Fitting a minibinder to an HxlR-type helix-turn-helix protein

The surface this binder covers, on a bacterial HTH hxlR-type domain-containing protein, is a small nonpolar patch with a charged rim. A loop proline lies beside a phenylalanine and a valine from the target's strands, and arginines, lysines and glutamates surround them. The 63-residue binder meets this surface mainly with four strands.

Target sequence: MQQVPYVCGLAPAIDVISGKWKALLLWAIAEKPCRFGELKRAVPGITEKMLIQHLRELEADGIVHREVFHEIPPKVVYSATELGASLNKALEPLGAWGDAHITEISARRQRKASAISHGSESM

Starting binder: MREIVKVGDFLLQIIQEPDGTFRVKKWVETPKGDLEKTAEKVIKASSPEELKRKVEEIGREWQ

Folding the sequences together gives this model.
Amino acid sequence: MQQVPYVCGLAPAIDVISGKWKALLLWAIAEKPCRFGELKRAVPGITEKMLIQHLRELEADGIVHREVFHEIPPKVVYSATELGASLNKALEPLGAWGDAHITEISARRQRKASAISHGSESM
Amino acid sequence: MREIVKVGDFLLQIIQEPDGTFRVKKWVETPKGDLEKTAEKVIKASSPEELKRKVEEIGREWQ
Repeated sequence: MQQVPYVCGLAPAIDVISGKWKALLLWAIAEKPCRFGELKRAVPGITEKMLIQHLRELEADGIVHREVFHEIPPKVVYSATELGASLNKALEPLGAWGDAHITEISARRQRKASAISHGSESM
Repeated sequence: MREIVKVGDFLLQIIQEPDGTFRVKKWVETPKGDLEKTAEKVIKASSPEELKRKVEEIGREWQ
């Protein structure tokens, strides 16, 4: 019988919103109910294929609710579940940290990338 | 509790707040197809039946 190591909730919570787009999608959907086109516009650069895939994953994780209103033509609306709203609220301090610090982190990354490129090419 | 229901040509969103009150929002589709909030009201309800009655009244008032 193998003992399960301690696993804190941080890693699985981050996994739910992992990647470039999911945290932004959750933020938009938690702000208000959204149509598909609104979400595509709210996250510039996302393809329709990636948006569909991420919405499916967020729905499967219980973070987003997809409601279909049966009218002609059918209307699909995405909204945050209770779980999704609570996750978005839990992310607010992390977002504030990002607002305060990511410019310097990005500058450090840019300086490192430039130094590697120039060093490699100098001979 | 977070629910969205259709009332005529608009949507009502019902959200239970941490203090136990309920926030009711009216969402109307713009010509572009986006959802825009056009009204909002906070109500109290002690039972699911009272909540349903008050939400139906709001739906009628906002049509």

All structures and binding effects here are computed, and none has been measured. Each variant is built on the running best, initially the starting binder, and mutations are always in the binder.

We begin with I to A at position 4, K to N at position 6 and L to K at position 35. I4 rests on the target's P33, and K6 lies against its F69 and forms a salt bridge with its E71. L35 packs against target P33, R35 and V77, with backbone hydrogen bonds to target K32 and E38. In this variant, the predicted interaction is greatly weakened. No reliable pose emerges; lost packing and a charge on the nonpolar patch could both contribute.

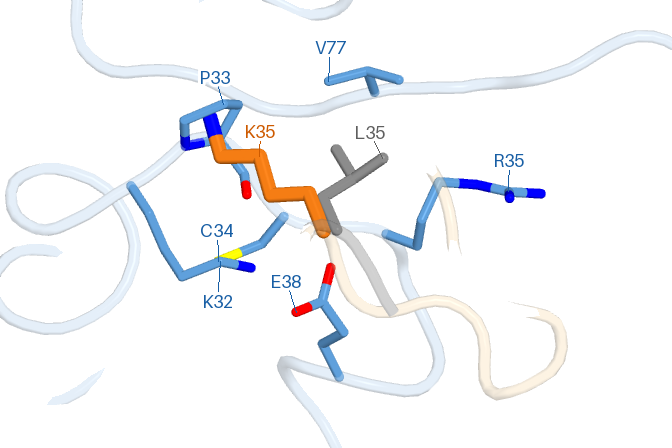
L to K at position 35, overlaid on the earlier pose near target P33, R35 and V77, with the old side chain gray, the new one orange and target residues blue. These views use one predicted model apiece and draw its polar contacts as dashes; the text counts only contacts that most of the models share.

Next is R to Y at position 2, in the first strand. R2 hydrogen-bonds to the target's A80 backbone, makes a backbone hydrogen bond with E82, and leans on E82 and A85. Incorporating tyrosine is predicted to reduce affinity sharply. The ring touches target T81, E82 and A85, but both hydrogen bonds go, the pose shifts, and binder L35 leaves target V77. Arginine's bonds probably hold the strand in place.

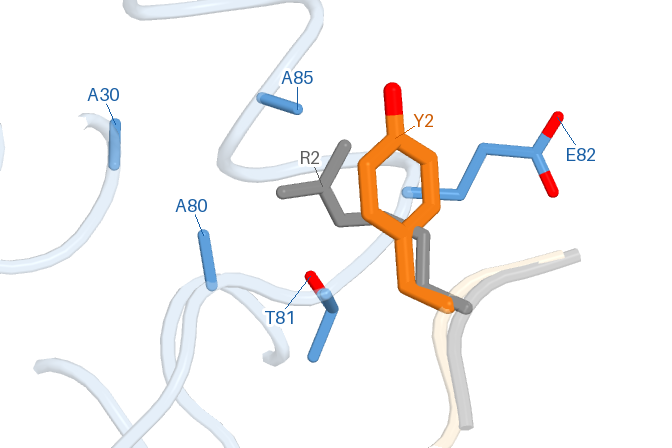
R to Y at position 2, beside target A80, T81, E82 and A85.

The following variant combines K to Y at position 6, W to Q at position 27 and L to F at position 35. K6 and L35 contact the target as before, while W27, in the third strand, covers target K32 and P33. Judged against the running best, the trio confers greatly diminished predicted binding. The binder cannot be placed with confidence, and I cannot separate the lost charge, the lost ring and the added bulk.

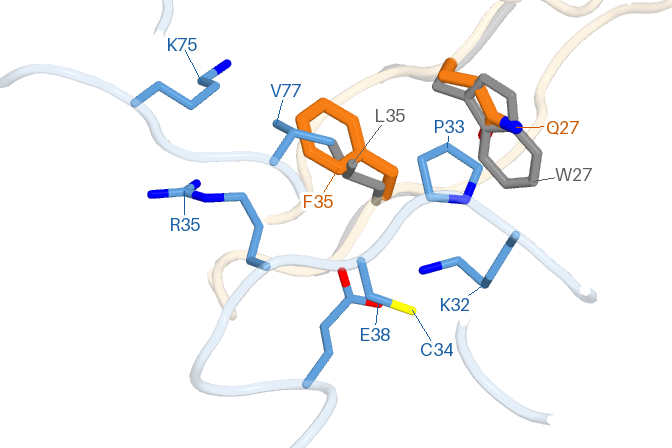
L to F at position 35 and W to Q at position 27, overlaid on the earlier pose near target K32, P33 and V77.

Now take R to K at position 2, L to I at position 11 and D to Y at position 34. R2 bonds to target A80 and E82, L11 sits on target F69 and V77, and D34 pairs with target R41 while pressing against the like-charged E38. Modelled binding after these mutations is far worse than that of the running best. With no dependable pose, the cause stays open, although two of the changes look conservative.

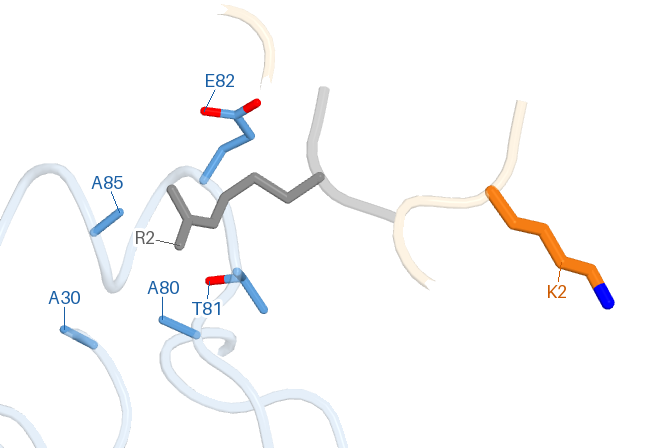
R to K at position 2, overlaid on the earlier pose near target A80, E82 and A85.

Another set makes K to R at position 6, E to I at position 29 and D to N at position 34. All three old residues form salt bridges with the target: K6 with E71, E29 with R35 and K75, and D34 with R41. Computationally, this binder compares very unfavorably with the running best. R6 keeps lysine's contacts and N34 still hydrogen-bonds to R41, whereas I29 merely rests against K75. I suspect the two bridges lost at 29, though the mutation is not isolated.

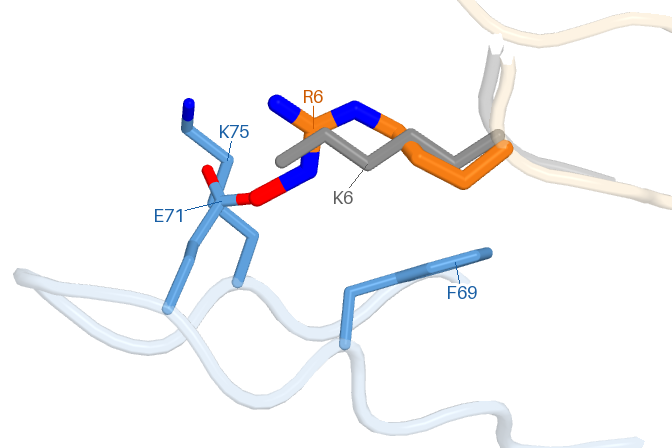
K to R at position 6, with target F69, E71 and K75.

At the N terminus comes M to F at position 1, where methionine makes a backbone hydrogen bond with target E82. In this variant, the predicted interaction is preserved, and the running best stays. Phenylalanine makes the same bond, which presumably needs little from the side chain.

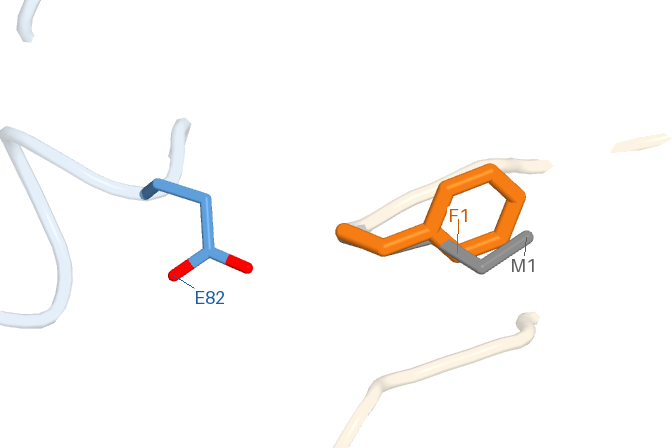
M to F at position 1, next to target E82.

R to K at position 2 now appears alone, replacing the arginine that bonds to target A80 and E82. Incorporating lysine is expected to reduce affinity severely. No trustworthy pose is found. Positive charge seems insufficient, perhaps because lysine lacks the reach and multiple hydrogen-bond donors of arginine's guanidinium group.

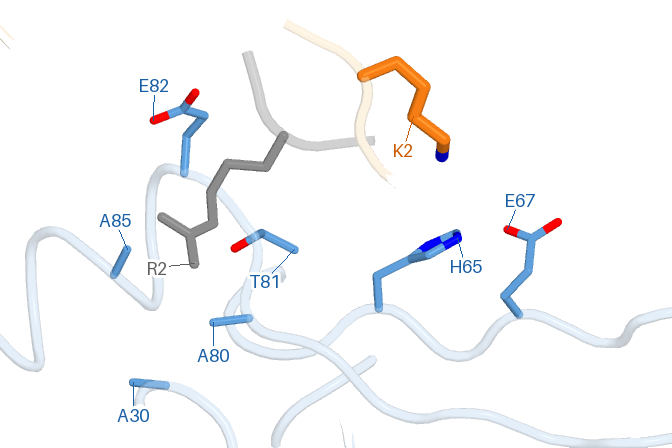
R to K at position 2, overlaid on the earlier pose near target E67, A80 and E82.

Then come R to T at position 2, G to L at position 33 and D to E at position 34. Besides R2, these replace a glycine that only grazes target R35 and E38, and the aspartate paired with target R41. Against the running best, they confer much poorer predicted binding. The placement is uncertain, and losing arginine could be enough to explain that.

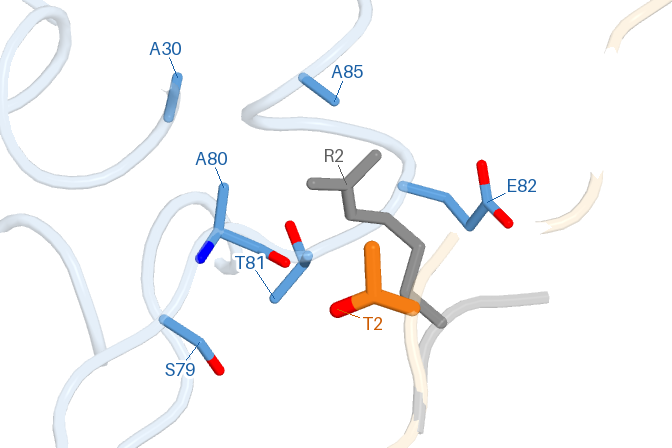
R to T at position 2, overlaid on the earlier pose near target S79, A80 and E82.

R to L at position 2 puts a nonpolar side chain where arginine meets target A80, E82 and A85. Predicted binding afterwards is far worse than that of the running best. Again no convincing pose forms, consistent with leucine's inability to supply a side-chain hydrogen bond.

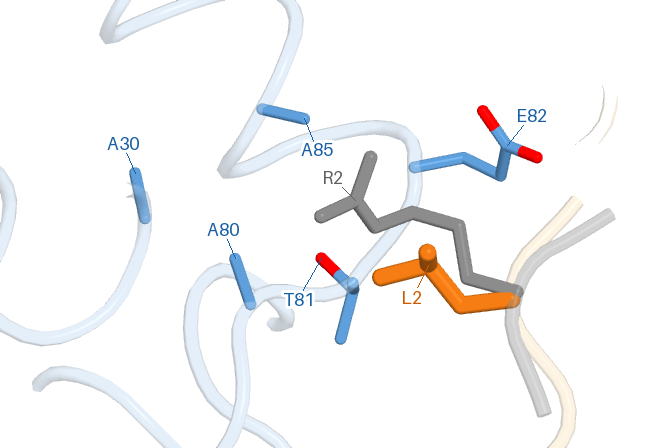
R to L at position 2, overlaid on the earlier pose near target A80, E82 and A85.

The next variant carries I to V at position 4, Q to N at position 13 and W to Y at position 27. These residues, on three different strands, all touch target P33, and W27 also touches target K32. Computationally, this binder compares favorably with the running best and takes its place, so all three mutations go forward. The contacts persist, and V4 adds target F69. Slightly smaller side chains of similar chemistry may fit around the proline more comfortably, but the credit belongs to the set.

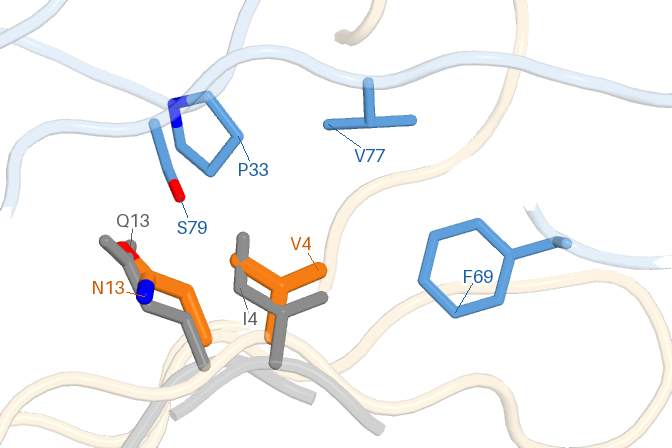
I to V at position 4 and Q to N at position 13, with target P33, F69 and V77.

On that background, E to K at position 29 reverses the charge that pairs with target R35 and K75. In this variant, the predicted interaction is weakened. Both bridges vanish and lysine sits near the positive R35, so attraction has probably turned into repulsion.

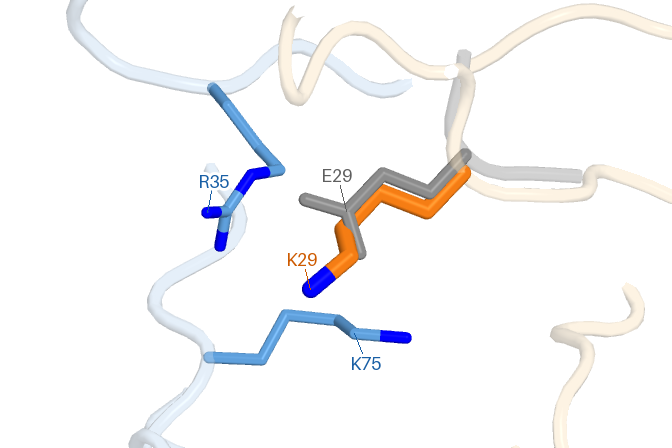
E to K at position 29, facing target R35 and K75.

We move to K to A at position 6, G to E at position 33 and L to M at position 35. K6 holds target F69 and E71, G33 now has a backbone hydrogen bond to target R35, and L35 nestles among target P33, C34, R35 and V77. Incorporating all three is predicted to cut affinity steeply. The binder adopts a different pose, with M35 on target P73, P74 and V76, A6 just brushing target R66, and E33 making no lasting contact. Several anchors may have loosened together.

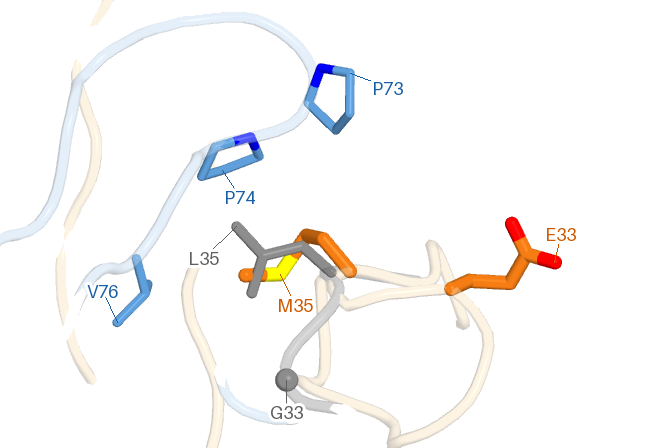
L to M at position 35 and G to E at position 33, with the old binder overlaid on the new pose near target P73, P74 and V76.

Consider V to A at position 5, K to F at position 6 and E to M at position 29. V5 hardly reaches target F69, while K6 bridges to target E71 and E29 to target R35 and K75. Relative to the running best, the combination confers greatly diminished modelled binding. There is no credible pose, plausibly because those three salt bridges are removed at once.

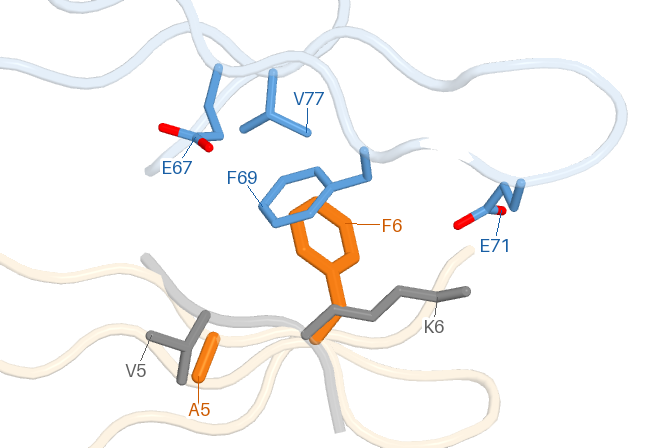
K to F at position 6 and V to A at position 5, overlaid on the earlier pose near target F69 and E71.

E to D at position 29 shortens the acid facing target R35 and K75 by one carbon. Predicted binding after this mutation is better than that of the running best, and D29 is carried forward. Both bridges survive; binder K32 gains a backbone hydrogen bond to target R41, while binder G33 loses its bond to target R35. The shorter acid may let the neighboring loop settle, although this exchange alone does not explain the gain.

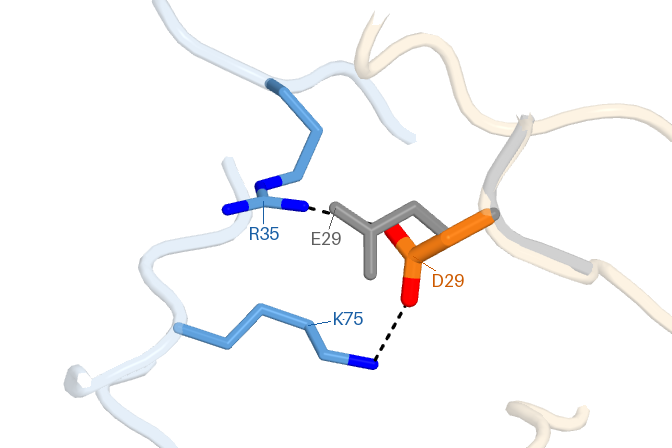
E to D at position 29, facing target R35 and K75.

Next are Y to F at position 27, K to Q at position 32 and D to N at position 34. Y27 covers target K32 and P33. The binder's own K32 lies against the like-charged target R41, and D34 bridges to that arginine beside target E38. Computationally, this binder performs comparably to the running best, and the mutations are not kept. F27 packs as tyrosine did, Q32 keeps the backbone bond, and N34 hydrogen-bonds to R41. Relief of two repulsions may offset the lost bridge.

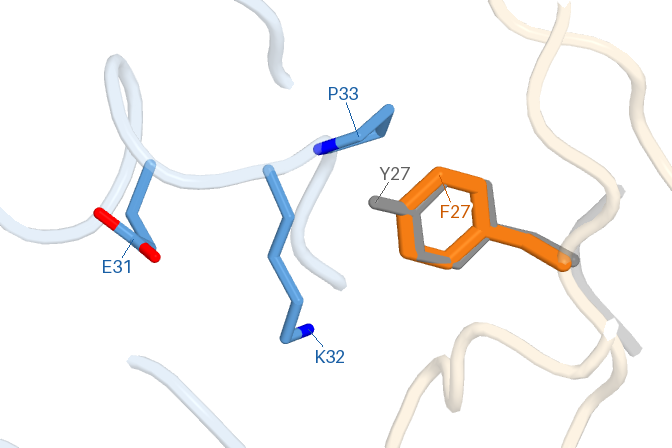
Y to F at position 27, with target E31, K32 and P33.

L to P at position 11 changes the second-strand leucine resting on target F69 and V77. In this variant, the predicted interaction is drastically weakened. No clear pose remains. Proline lacks a backbone NH and likely distorts the strand, as well as giving up leucine's packing.

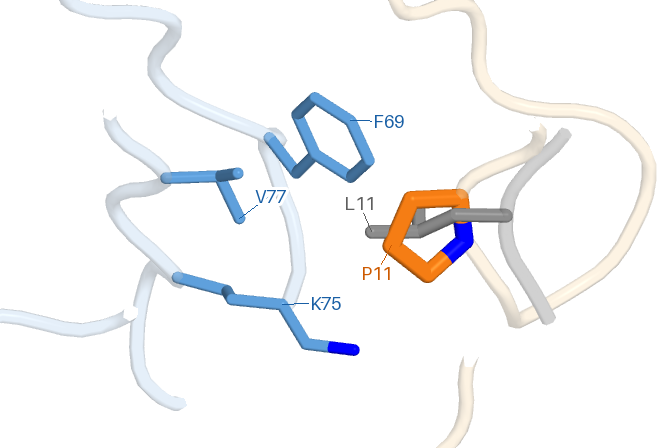
L to P at position 11, overlaid on the earlier pose near target F69, K75 and V77.

Another variant has M to Y at position 1, V to F at position 4 and K to E at position 32. M1 bonds through the backbone to target E82, V4 touches target P33 and F69, and binder K32 lies against target R41. Incorporating these is expected to reduce affinity greatly. Y1 keeps its bond and F4 reaches further, to target E67, V77 and S79, but E32 has no stable contact. Binder R2 gains target T81 while losing A85 and its backbone bond to E82. The ring at 4 may pry the first strand out of position, though it is not tested alone.

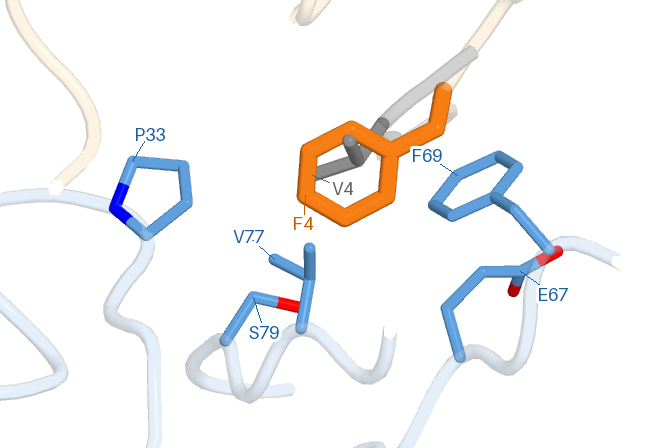
V to F at position 4, among target P33, E67, F69, V77 and S79.

K to I at position 6 replaces the lysine that lies on target F69 and pairs with E71. Judged against the running best, isoleucine confers much weaker predicted binding. It touches target F69 and K75, but the bridge is gone and binder L11 loses F69. Lysine probably serves twice, packing with its stem and pairing with its tip.

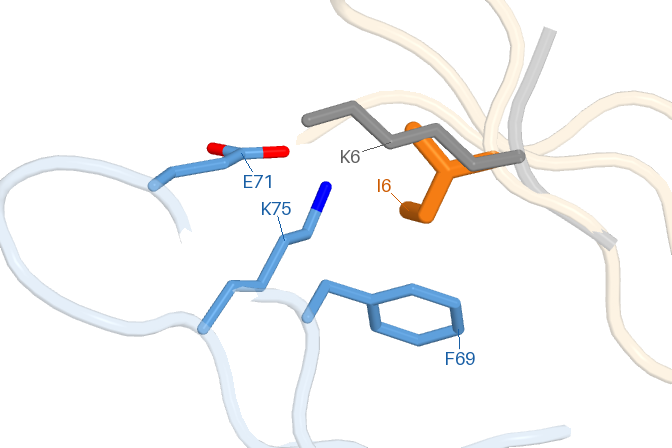
K to I at position 6, with target F69, E71 and K75.

N to I at position 13 alters a second-strand residue resting on target P33. Modelled binding afterwards is far worse than that of the running best. Isoleucine still touches P33, but binder V4 no longer does, and binder R2 loses its backbone bond to target E82. A branched, nonpolar side chain here may crowd the first strand.

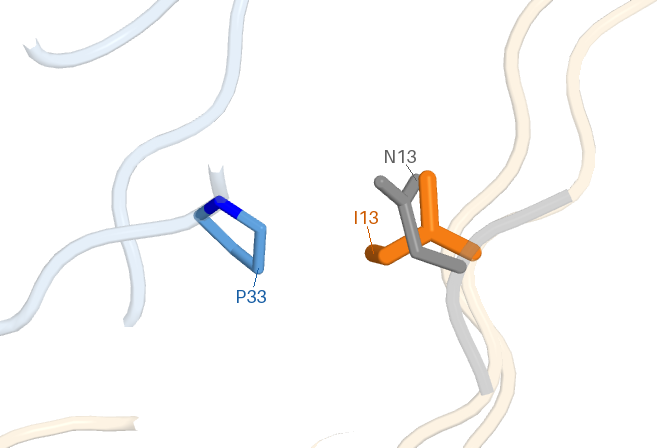
N to I at position 13, against target P33.

The best design overall therefore carries I to V at position 4, Q to N at position 13, W to Y at position 27 and E to D at position 29. It is predicted to bind better than the start, with a confidently modelled interface.

Final binder: MREVVKVGDFLLNIIQEPDGTFRVKKYVDTPKGDLEKTAEKVIKASSPEELKRKVEEIGREWQ

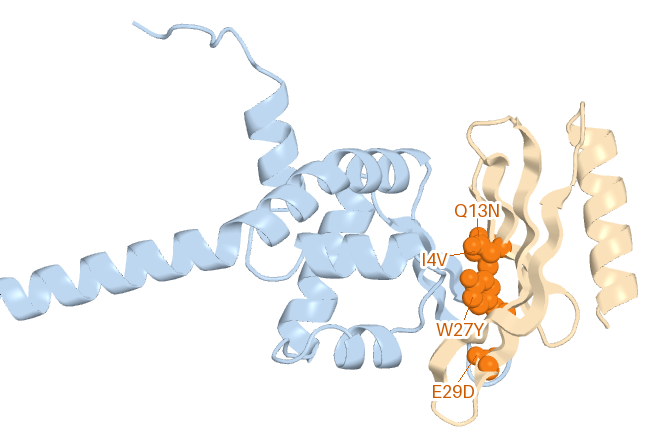
The whole final complex, with the target pale blue, the binder pale orange and the side chains that differ from the start as orange spheres.

For this target, the predictions favor a close, uncrowded fit over P33, F69 and V77. On the binder, that means valine at 4, asparagine at 13, a tyrosine-sized ring at 27, and leucines at 11 and 35, although the evidence for 4, 27 and 35 comes only from combined mutations. Around the rim, they favor arginine at 2 for target A80 and E82, lysine at 6 for target F69 and E71, and an acid at 29, preferably aspartate, for target R35 and K75. Position 1 accepts phenylalanine, and 32 and 34 accept neutral amides together, alongside phenylalanine at 27.

The predictions argue against replacing R2, even with lysine, and against trading the charges at 6 and 29 for nonpolar groups or reversing the one at 29. They also disfavor proline at 11, isoleucine at 13 and, less certainly, a large ring at 4. Extra nonpolar contact seems to be of little use here when it disturbs the hydrogen bonds and salt bridges that position the strands.